Biochemist: A phenylalanine on one of the target's strands faces two helices of this minibinder. The target is a LytR/AlgR family response regulator transcription factor from Hymenobacter, possibly just one domain of it.

Its sequence is: MQSILYSLKRRRHRAGRYADLLLVEGYGNFVKCHLALGRVLLTAETMRHMESQLPAGQFVRTHKSYLVNLARVERLHGNVLLVGAREVPVGGTYRQEVLRQLHLR

The binder starts as: NELIKLIESMPNLTIRDIVNLGVAIAEVFGVEVSPETMERFLRRYLRRYRRENGSKLSDSEIGKKFLKELVRFLQ

A model of the two together, with the target as the first chain:
Amino acid sequence: MQSILYSLKRRRHRAGRYADLLLVEGYGNFVKCHLALGRVLLTAETMRHMESQLPAGQFVRTHKSYLVNLARVERLHGNVLLVGAREVPVGGTYRQEVLRQLHLR
Amino acid sequence: NELIKLIESMPNLTIRDIVNLGVAIAEVFGVEVSPETMERFLRRYLRRYRRENGSKLSDSEIGKKFLKELVRFLQ
Repeated sequence: MQSILYSLKRRRHRAGRYADLLLVEGYGNFVKCHLALGRVLLTAETMRHMESQLPAGQFVRTHKSYLVNLARVERLHGNVLLVGAREVPVGGTYRQEVLRQLHLR
Repeated sequence: NELIKLIESMPNLTIRDIVNLGVAIAEVFGVEVSPETMERFLRRYLRRYRRENGSKLSDSEIGKKFLKELVRFLQ
């Protein structure tokens, strides 16, 4: 089985690599990818590996359990990002980098 | 919750049973996963569990813990 990273990288997108990946959610042993068109899948990739392979400046770690596509962020309200229809937390130790990345956009 | 109770009631699960149940659980929640990916999750979980807790529990007992964690994650 090809990894989700390979599958997403091979797709032709005018918006660039990984445009269809909205956010990655991890907890314990499991990692879940939220994709465009309401698709959700589990991947065997770790959060650490996903973070290392996803383009810097395009994705940011917002929480020990979340990676977010910056192009899909609608707003920051308090300690929560709106990404599509989802509310994604921003952890305290991650907040400075998240704000820095949002400022650059 | 009903799914967690069902999992707890199941006896003598094989590795194949646990993988198939995990894929079925993901389908209940509308989440895509291959059996191969589910098996990788399970084997990683088994290894971590035994490293941290020793080898007292069977594959079936550890597999139930794995499936319950999966349900909680997908909820």

How do they meet?

Structural biologist: Binder helices 3 and 4 flank that residue, target Phe30, while a binder loop pairs with the target strand running from Arg39 to Leu42. All structures and binding effects here are computed, and none has been tested experimentally.

Biochemist: Round 1 changes the binder with Phe41→Glu, Arg48→Asn and Leu70→Ala. What happens?

Structural biologist: Phe41 sits against target Asn29, Phe30 and Leu42 through Ala44, Arg48 grazes Asn29, and Leu70 touches Phe30. Predicted affinity is far lower, with no reliable placement. Stripping hydrophobic cover from Phe30 and adding charge there probably hurts.

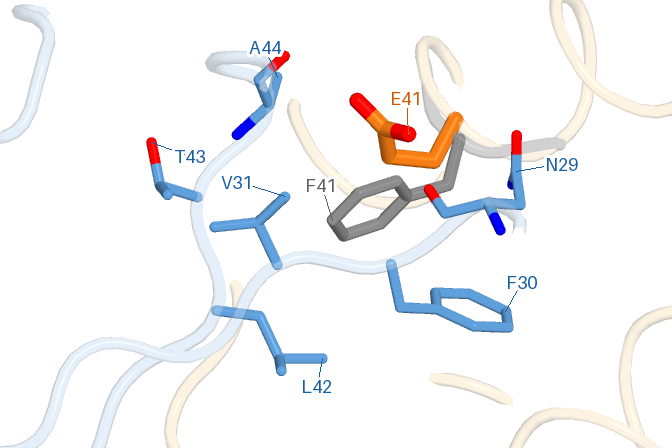
Phe41→Glu on the earlier pose, with the old side chain gray, the new orange, and target residues including Phe30 and Leu42 blue. Here and below, any dashes link polar atoms that lie close in one sampled model; a bond that most other predictions lack is treated as absent in the text.

Biochemist: Back at the starting design, what about Gly30→Arg and Leu74→Phe?

Structural biologist: Gly30 brushes target Val40, and Leu74 brushes target Lys32 and Leu42. The pair is predicted to bind much worse, and its position is uncertain. The loop may need glycine's flexibility, though neither change is isolated.

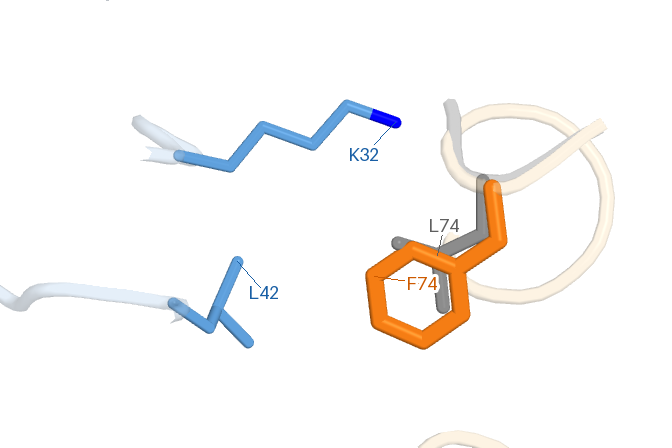
Leu74→Phe beside target Lys32 and Leu42.

Biochemist: And Phe41→Tyr, Arg44→Ile and Phe73→Leu in round 3?

Structural biologist: Both phenylalanines touch target Phe30 and Leu42, while Arg44 hydrogen-bonds to target Asn29 and Ala44. This underperforms badly in silico. No dependable complex emerges, but a buried hydroxyl, lost hydrogen bonds or a missing ring could each contribute.

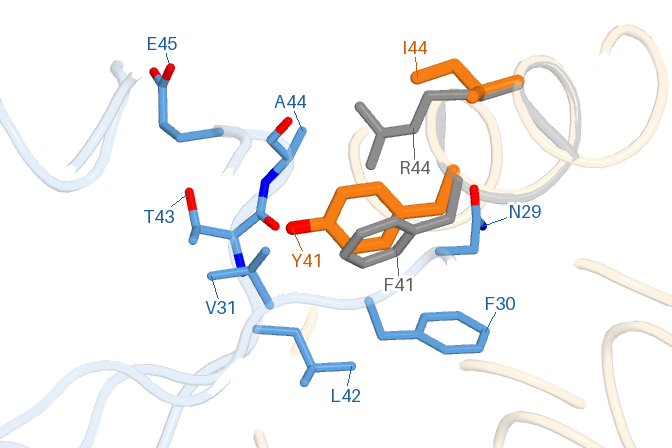
Phe41→Tyr and Arg44→Ile on the earlier pose, near target Asn29, Phe30 and Ala44.

Biochemist: How do Arg40→Glu and Phe66→His fare?

Structural biologist: Arg40 rests on target Ala44, and Phe66 on target Phe30. Predicted affinity increases, making this the baseline for further changes. Both replacements keep those partners, and binder Phe73 loses contact with target Leu42, so the contacts don't explain the gain.

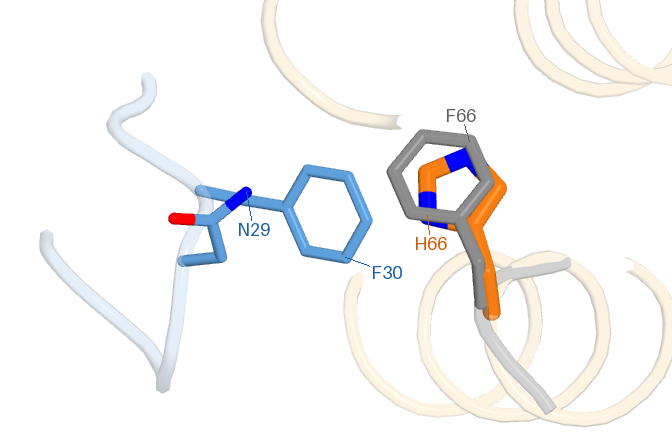
Phe66→His beside target Asn29 and Phe30.

Biochemist: Round 5 brings Phe41→Leu and Leu74→Phe. What follows?

Structural biologist: Phe41 spans target Asn29, Phe30 and Leu42 through Ala44, whereas Leu74 hardly reaches target Lys32 and Leu42. The variant is predicted to bind better and becomes the baseline. Leu41 retains Phe30, Leu42 and Ala44, and Phe74 settles against Lys32 and Leu42. Binder Phe73 gains target Val31 and a backbone hydrogen bond to Lys32, while binder Arg48 closes on Asn29. Redistributing bulk may seat the helices more snugly.

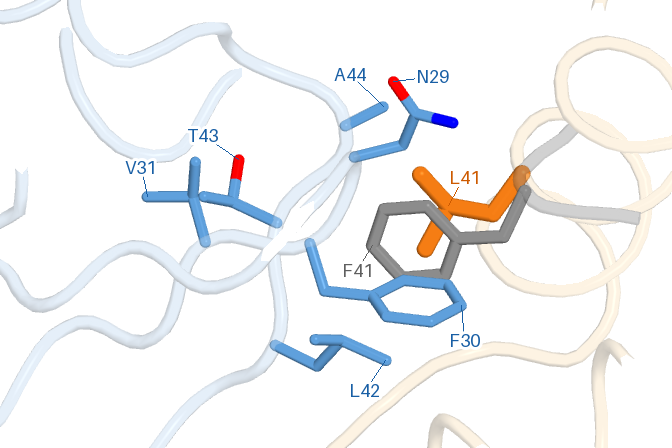
Phe41→Leu among target Phe30, Leu42 and Ala44.

Biochemist: What about Glu36→Leu, Arg44→His and Phe74→Trp?

Structural biologist: Glu36 skims target Met1, Arg44 hydrogen-bonds to target Ala44's backbone, and Phe74 meets target Lys32 and Leu42. Predicted affinity decreases sharply, leaving no trustworthy pose. Histidine may be too short for that bond, or tryptophan too bulky.

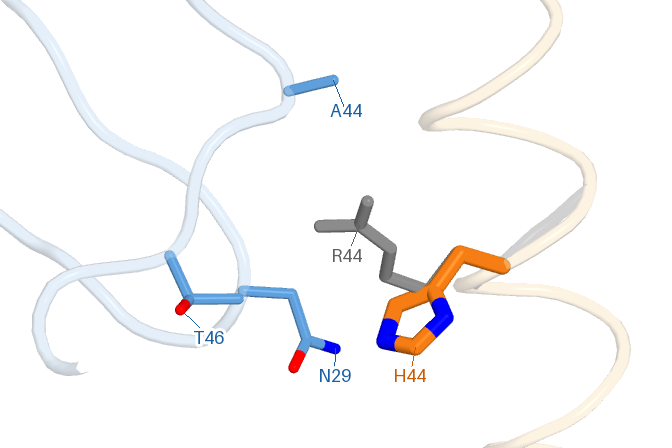
Arg44→His on the earlier pose, near target Asn29, Ala44 and Thr46.

Biochemist: Round 7 has Thr37→Asp, Arg44→Gln and Arg48→Lys. The result?

Structural biologist: Thr37 lies against target Thr43 and Ala44, and the arginines hydrogen-bond to target Ala44 and Asn29. The set is predicted to be strongly deleterious. Asp37 touches target Phe30 and bonds to Thr43, but both arginines' bonds disappear, and binder Phe73 loses target Phe30 and Val31. Those losses likely outweigh the new bond.

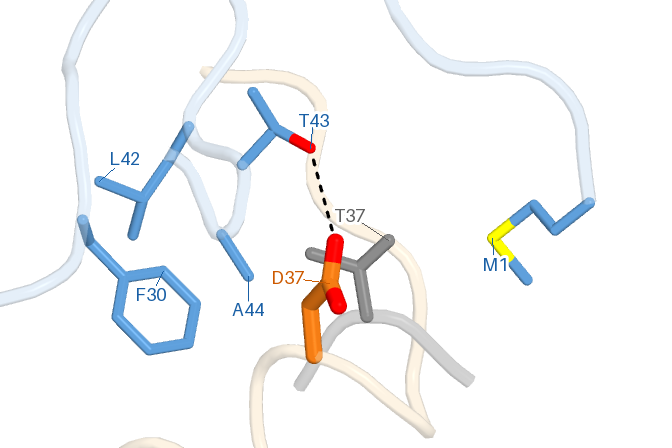
Thr37→Asp near target Phe30, Thr43 and Ala44.

Biochemist: And Val33→Thr with Glu40→Arg?

Structural biologist: Val33 touches target Leu42, and Glu40 target Ala44. The pair is predicted to be roughly neutral, so the baseline stays. Both contacts persist, and Thr33 hydrogen-bonds to Leu42's backbone. Binder Arg44 gains a bond to target Asn29, while binder Phe73 loses Leu42. Threonine's valine-like shape may explain the tolerance.

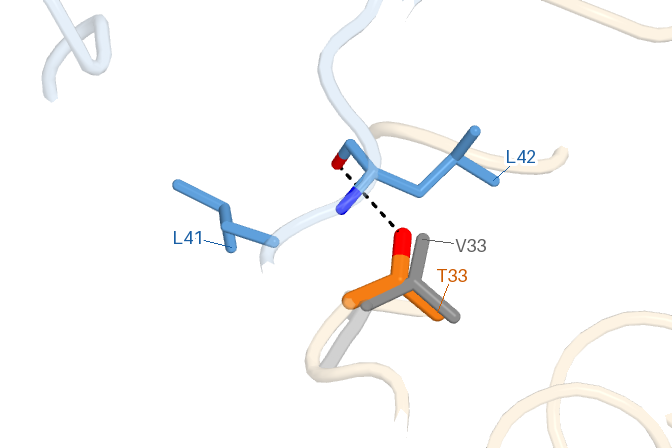
Val33→Thr beside target Leu41 and Leu42.

Biochemist: What do Glu32→Met and Phe73→Trp do in round 9?

Structural biologist: Glu32 forms a salt bridge with target Arg39 and pairs backbones with target Val40 and Leu42. Phe73 nestles among target Glu25 to Tyr27, Phe30 to Lys32, and Leu42. Predicted affinity is much lower, with no convincing placement. The lost charge pair or an oversized ring could be responsible.

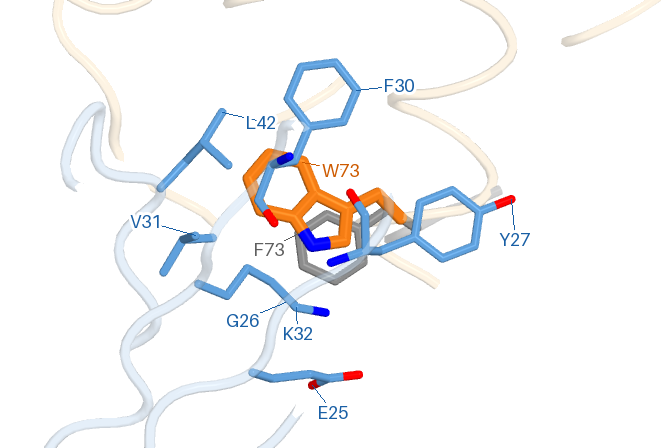
Phe73→Trp on the earlier pose, among target Tyr27, Phe30 and Lys32.

Biochemist: How about Thr37→Leu, Arg48→Tyr and Glu69→Ile?

Structural biologist: Thr37 contacts target Thr43 and Ala44, Arg48 bonds to target Asn29, and Glu69 grazes target Tyr27 and Phe30. The variant is predicted to bind far worse, and the complex is unresolved. Leucine might crowd the space that threonine fits.

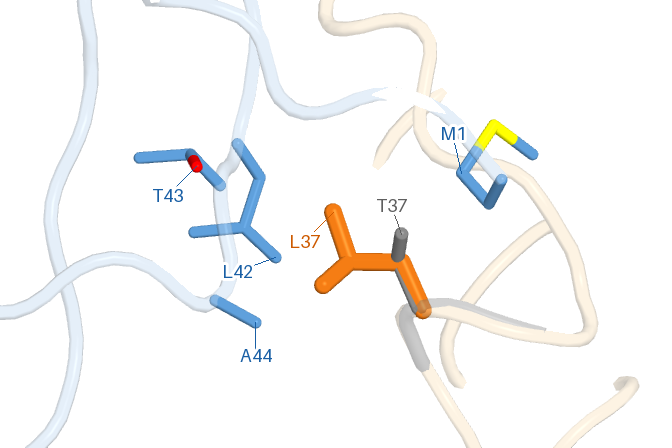
Thr37→Leu on the earlier pose, near target Thr43 and Ala44.

Biochemist: Round 11 combines Glu36→Lys, Glu40→Arg and Arg48→Gln. What then?

Structural biologist: The old residues meet target Met1 (faintly), Ala44 and Asn29, respectively. The combination greatly underperforms in silico and finds no reliable pose. Arg40 is tolerated in round 8, which points toward the other changes or the combined shift in charge.

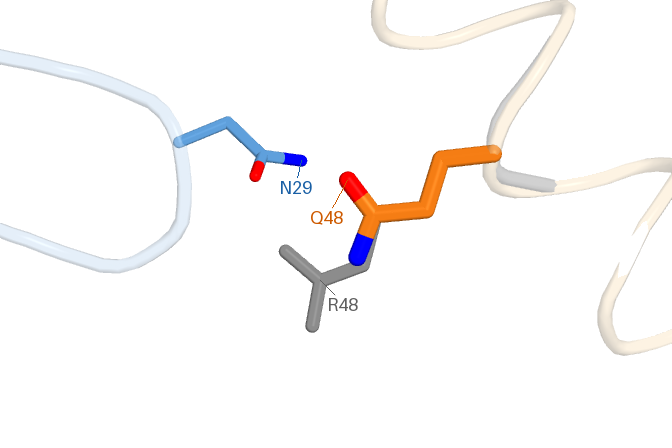
Arg48→Gln on the earlier pose, beside target Asn29.

Biochemist: And Ser34→Ile, Leu41→Met and Phe73→Leu?

Structural biologist: Ser34 just reaches target Met1, Leu41 touches target Phe30, Leu42 and Ala44, and Phe73 fills its broad niche. Predicted affinity decreases steeply. Ile34 has no lasting partner, Met41 loses Ala44, as do binder Thr37 and Glu40, and Leu73 keeps only target Tyr27, Lys32 and Leu42. Thinner packing is the likely cost.

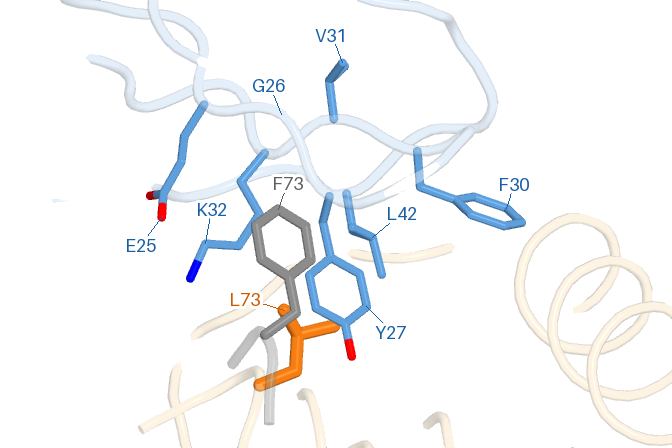
Phe73→Leu among target Tyr27, Phe30, Lys32 and Leu42.

Biochemist: What comes of Val33→Leu, Arg44→Leu and Tyr45→His?

Structural biologist: Val33 leans on target Leu42, Arg44 bonds to target Ala44's backbone, and Tyr45 brushes target Asn29. Together the changes are predicted to be highly deleterious, with no credible placement. Leucine's side chain cannot replace arginine's hydrogen bond, which may contribute.

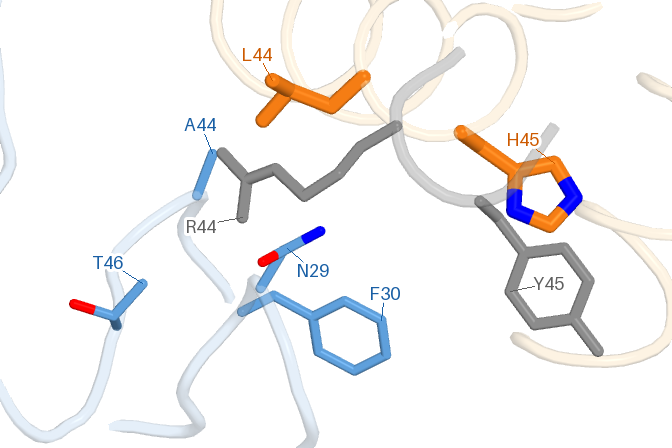
Arg44→Leu and Tyr45→His near target Asn29, Phe30 and Ala44.

Biochemist: Round 14 pairs Leu41→Lys with Leu70→Val. How does it do?

Structural biologist: Both leucines touch target Phe30, and Leu41 also meets target Leu42 and Ala44. It is predicted to bind much worse. The binder adopts a different pose in which neither new residue holds a contact, plausibly because lysine's charge resists burial.

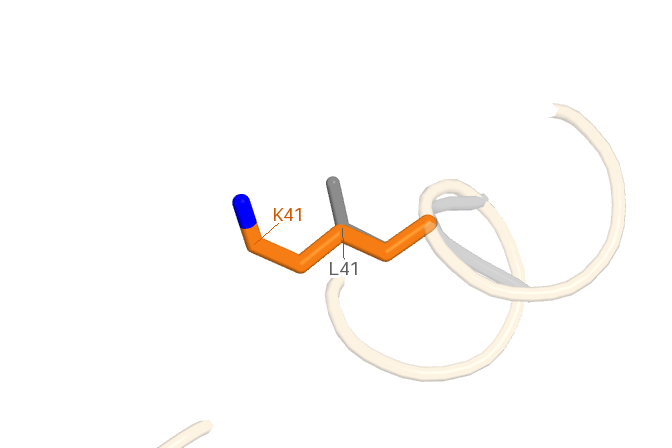
Leu41→Lys, with the earlier binder laid onto the variant's pose.

Biochemist: What about Glu36→Gln, Glu40→Ala and Leu41→Gln?

Structural biologist: Glu36 skims target Met1, Glu40 touches target Ala44, and Leu41 covers the same hydrophobic patch. Predicted affinity is far lower. Gln36 and Ala40 make no stable contacts. Gln41 touches target Gly28 and Phe30 and bonds to target Asn29's backbone, but leaves Leu42 and Ala44. A polar bond seems a poor substitute for that packing.

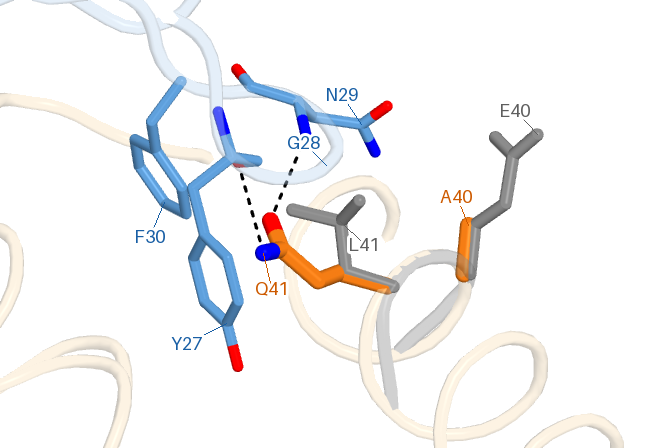
Leu41→Gln and Glu40→Ala near target Gly28, Asn29 and Phe30, with the earlier binder laid onto the variant's pose.

Biochemist: And Thr37→Val with Phe73→Arg?

Structural biologist: Thr37 sits on target Thr43 and Ala44, and Phe73 lies across target Tyr27, Phe30 and their neighbors. The pair underperforms severely in silico, without a dependable pose. Arginine may be unwelcome beside positively charged target Lys32, though valine could share the blame.

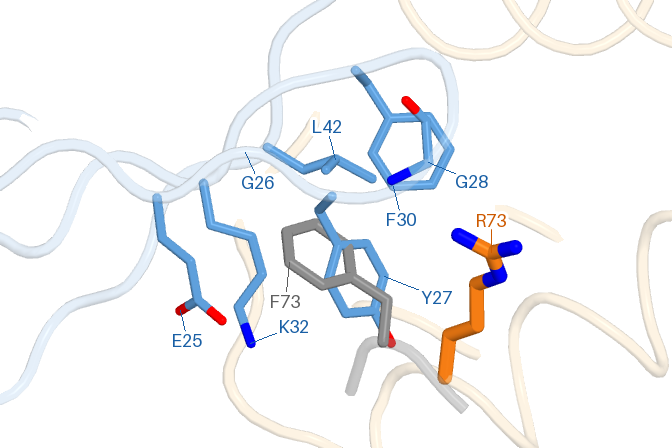
Phe73→Arg near target Tyr27, Phe30 and Lys32.

Biochemist: Round 17 has Glu32→Asn, Val33→Ala and Phe73→Leu. What happens?

Structural biologist: Glu32 pairs with target Arg39, while Val33 and Phe73 both touch target Leu42. Predicted affinity decreases greatly, and the binder's position is unclear. The loop and helix 4 probably lose their grip together.

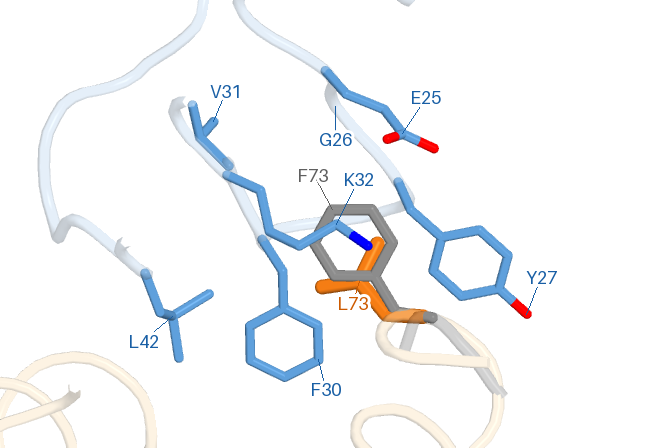
Phe73→Leu on the earlier pose, among target Tyr27, Phe30 and Leu42.

Biochemist: How do Arg48→Leu, Glu69→Asp and Arg72→Trp fare?

Structural biologist: Arg48 touches and hydrogen-bonds to target Asn29, Glu69 grazes target Tyr27 and Phe30, and Arg72 rests on Tyr27. This outperforms the baseline in silico and replaces it. Leu48 still touches Asn29, Asp69 settles on Tyr27, Trp72 scarcely reaches it, and binder Tyr45 gains Phe30. Closer packing around Phe30 may help, but no single change can take credit.

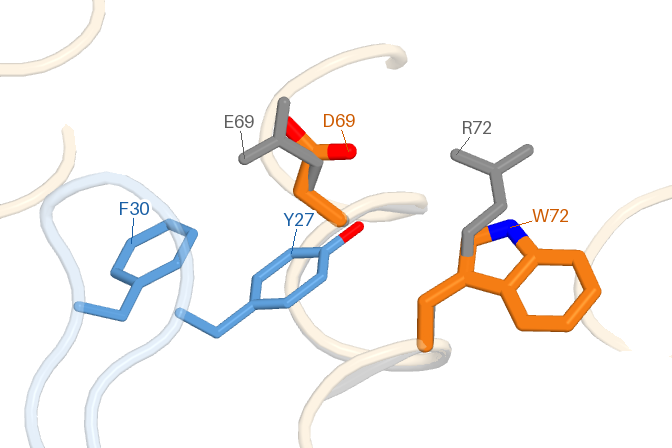
Glu69→Asp and Arg72→Trp near target Tyr27 and Phe30.

Biochemist: And Leu41→Asn, Leu48→Trp and Phe73→Glu?

Structural biologist: Leu41 and Phe73 share target Phe30 and Leu42, and Leu48 touches target Asn29. The variant is predicted to bind far worse, with no trustworthy complex. Two polar replacements facing a hydrophobic patch are the likeliest cause.

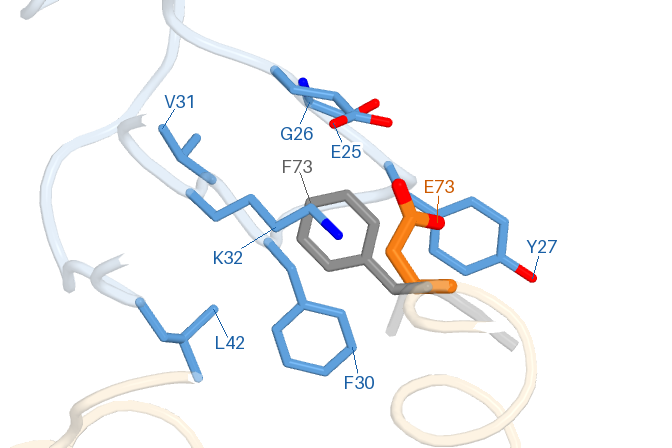
Phe73→Glu on the earlier pose, among target Glu25, Phe30 and Lys32.

Biochemist: Which design is best overall?

Structural biologist: The round 18 design, predicted to bind far better than the start, carries Arg40→Glu, Phe41→Leu, Arg48→Leu, Phe66→His, Glu69→Asp, Arg72→Trp and Leu74→Phe. Its interface is modeled with confidence, and its sequence is: NELIKLIESMPNLTIRDIVNLGVAIAEVFGVEVSPETMEELLRRYLRLYRRENGSKLSDSEIGKKHLKDLVWFFQ

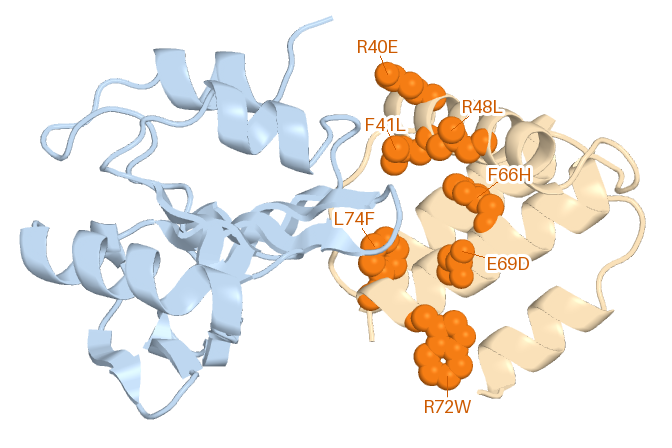
The final complex, with the target pale blue, the binder pale orange and side chains that differ from the start as orange spheres.

Biochemist: So what does this target want from a binder?

Structural biologist: The predictions favor hydrophobic cover over target Phe30 and Leu42, centered on binder Leu41 and Phe73 and supported by Tyr45, Leu70 and Phe74. In the binder loop, they favor Glu32 for its salt bridge to target Arg39 alongside the backbone pairing, and a small branched residue at 33. On helix 3, they favor compact Thr37 and the long reach of Arg44 to the target backbone. Binder positions 40, 48, 66, 69 and 72 allow some variation.

They disfavor charged or polar residues at binder position 41, and every variant replacing Glu32, Thr37, Arg44 or Phe73 has much lower predicted affinity. Because the changes always come in groups, each of these preferences remains an inference.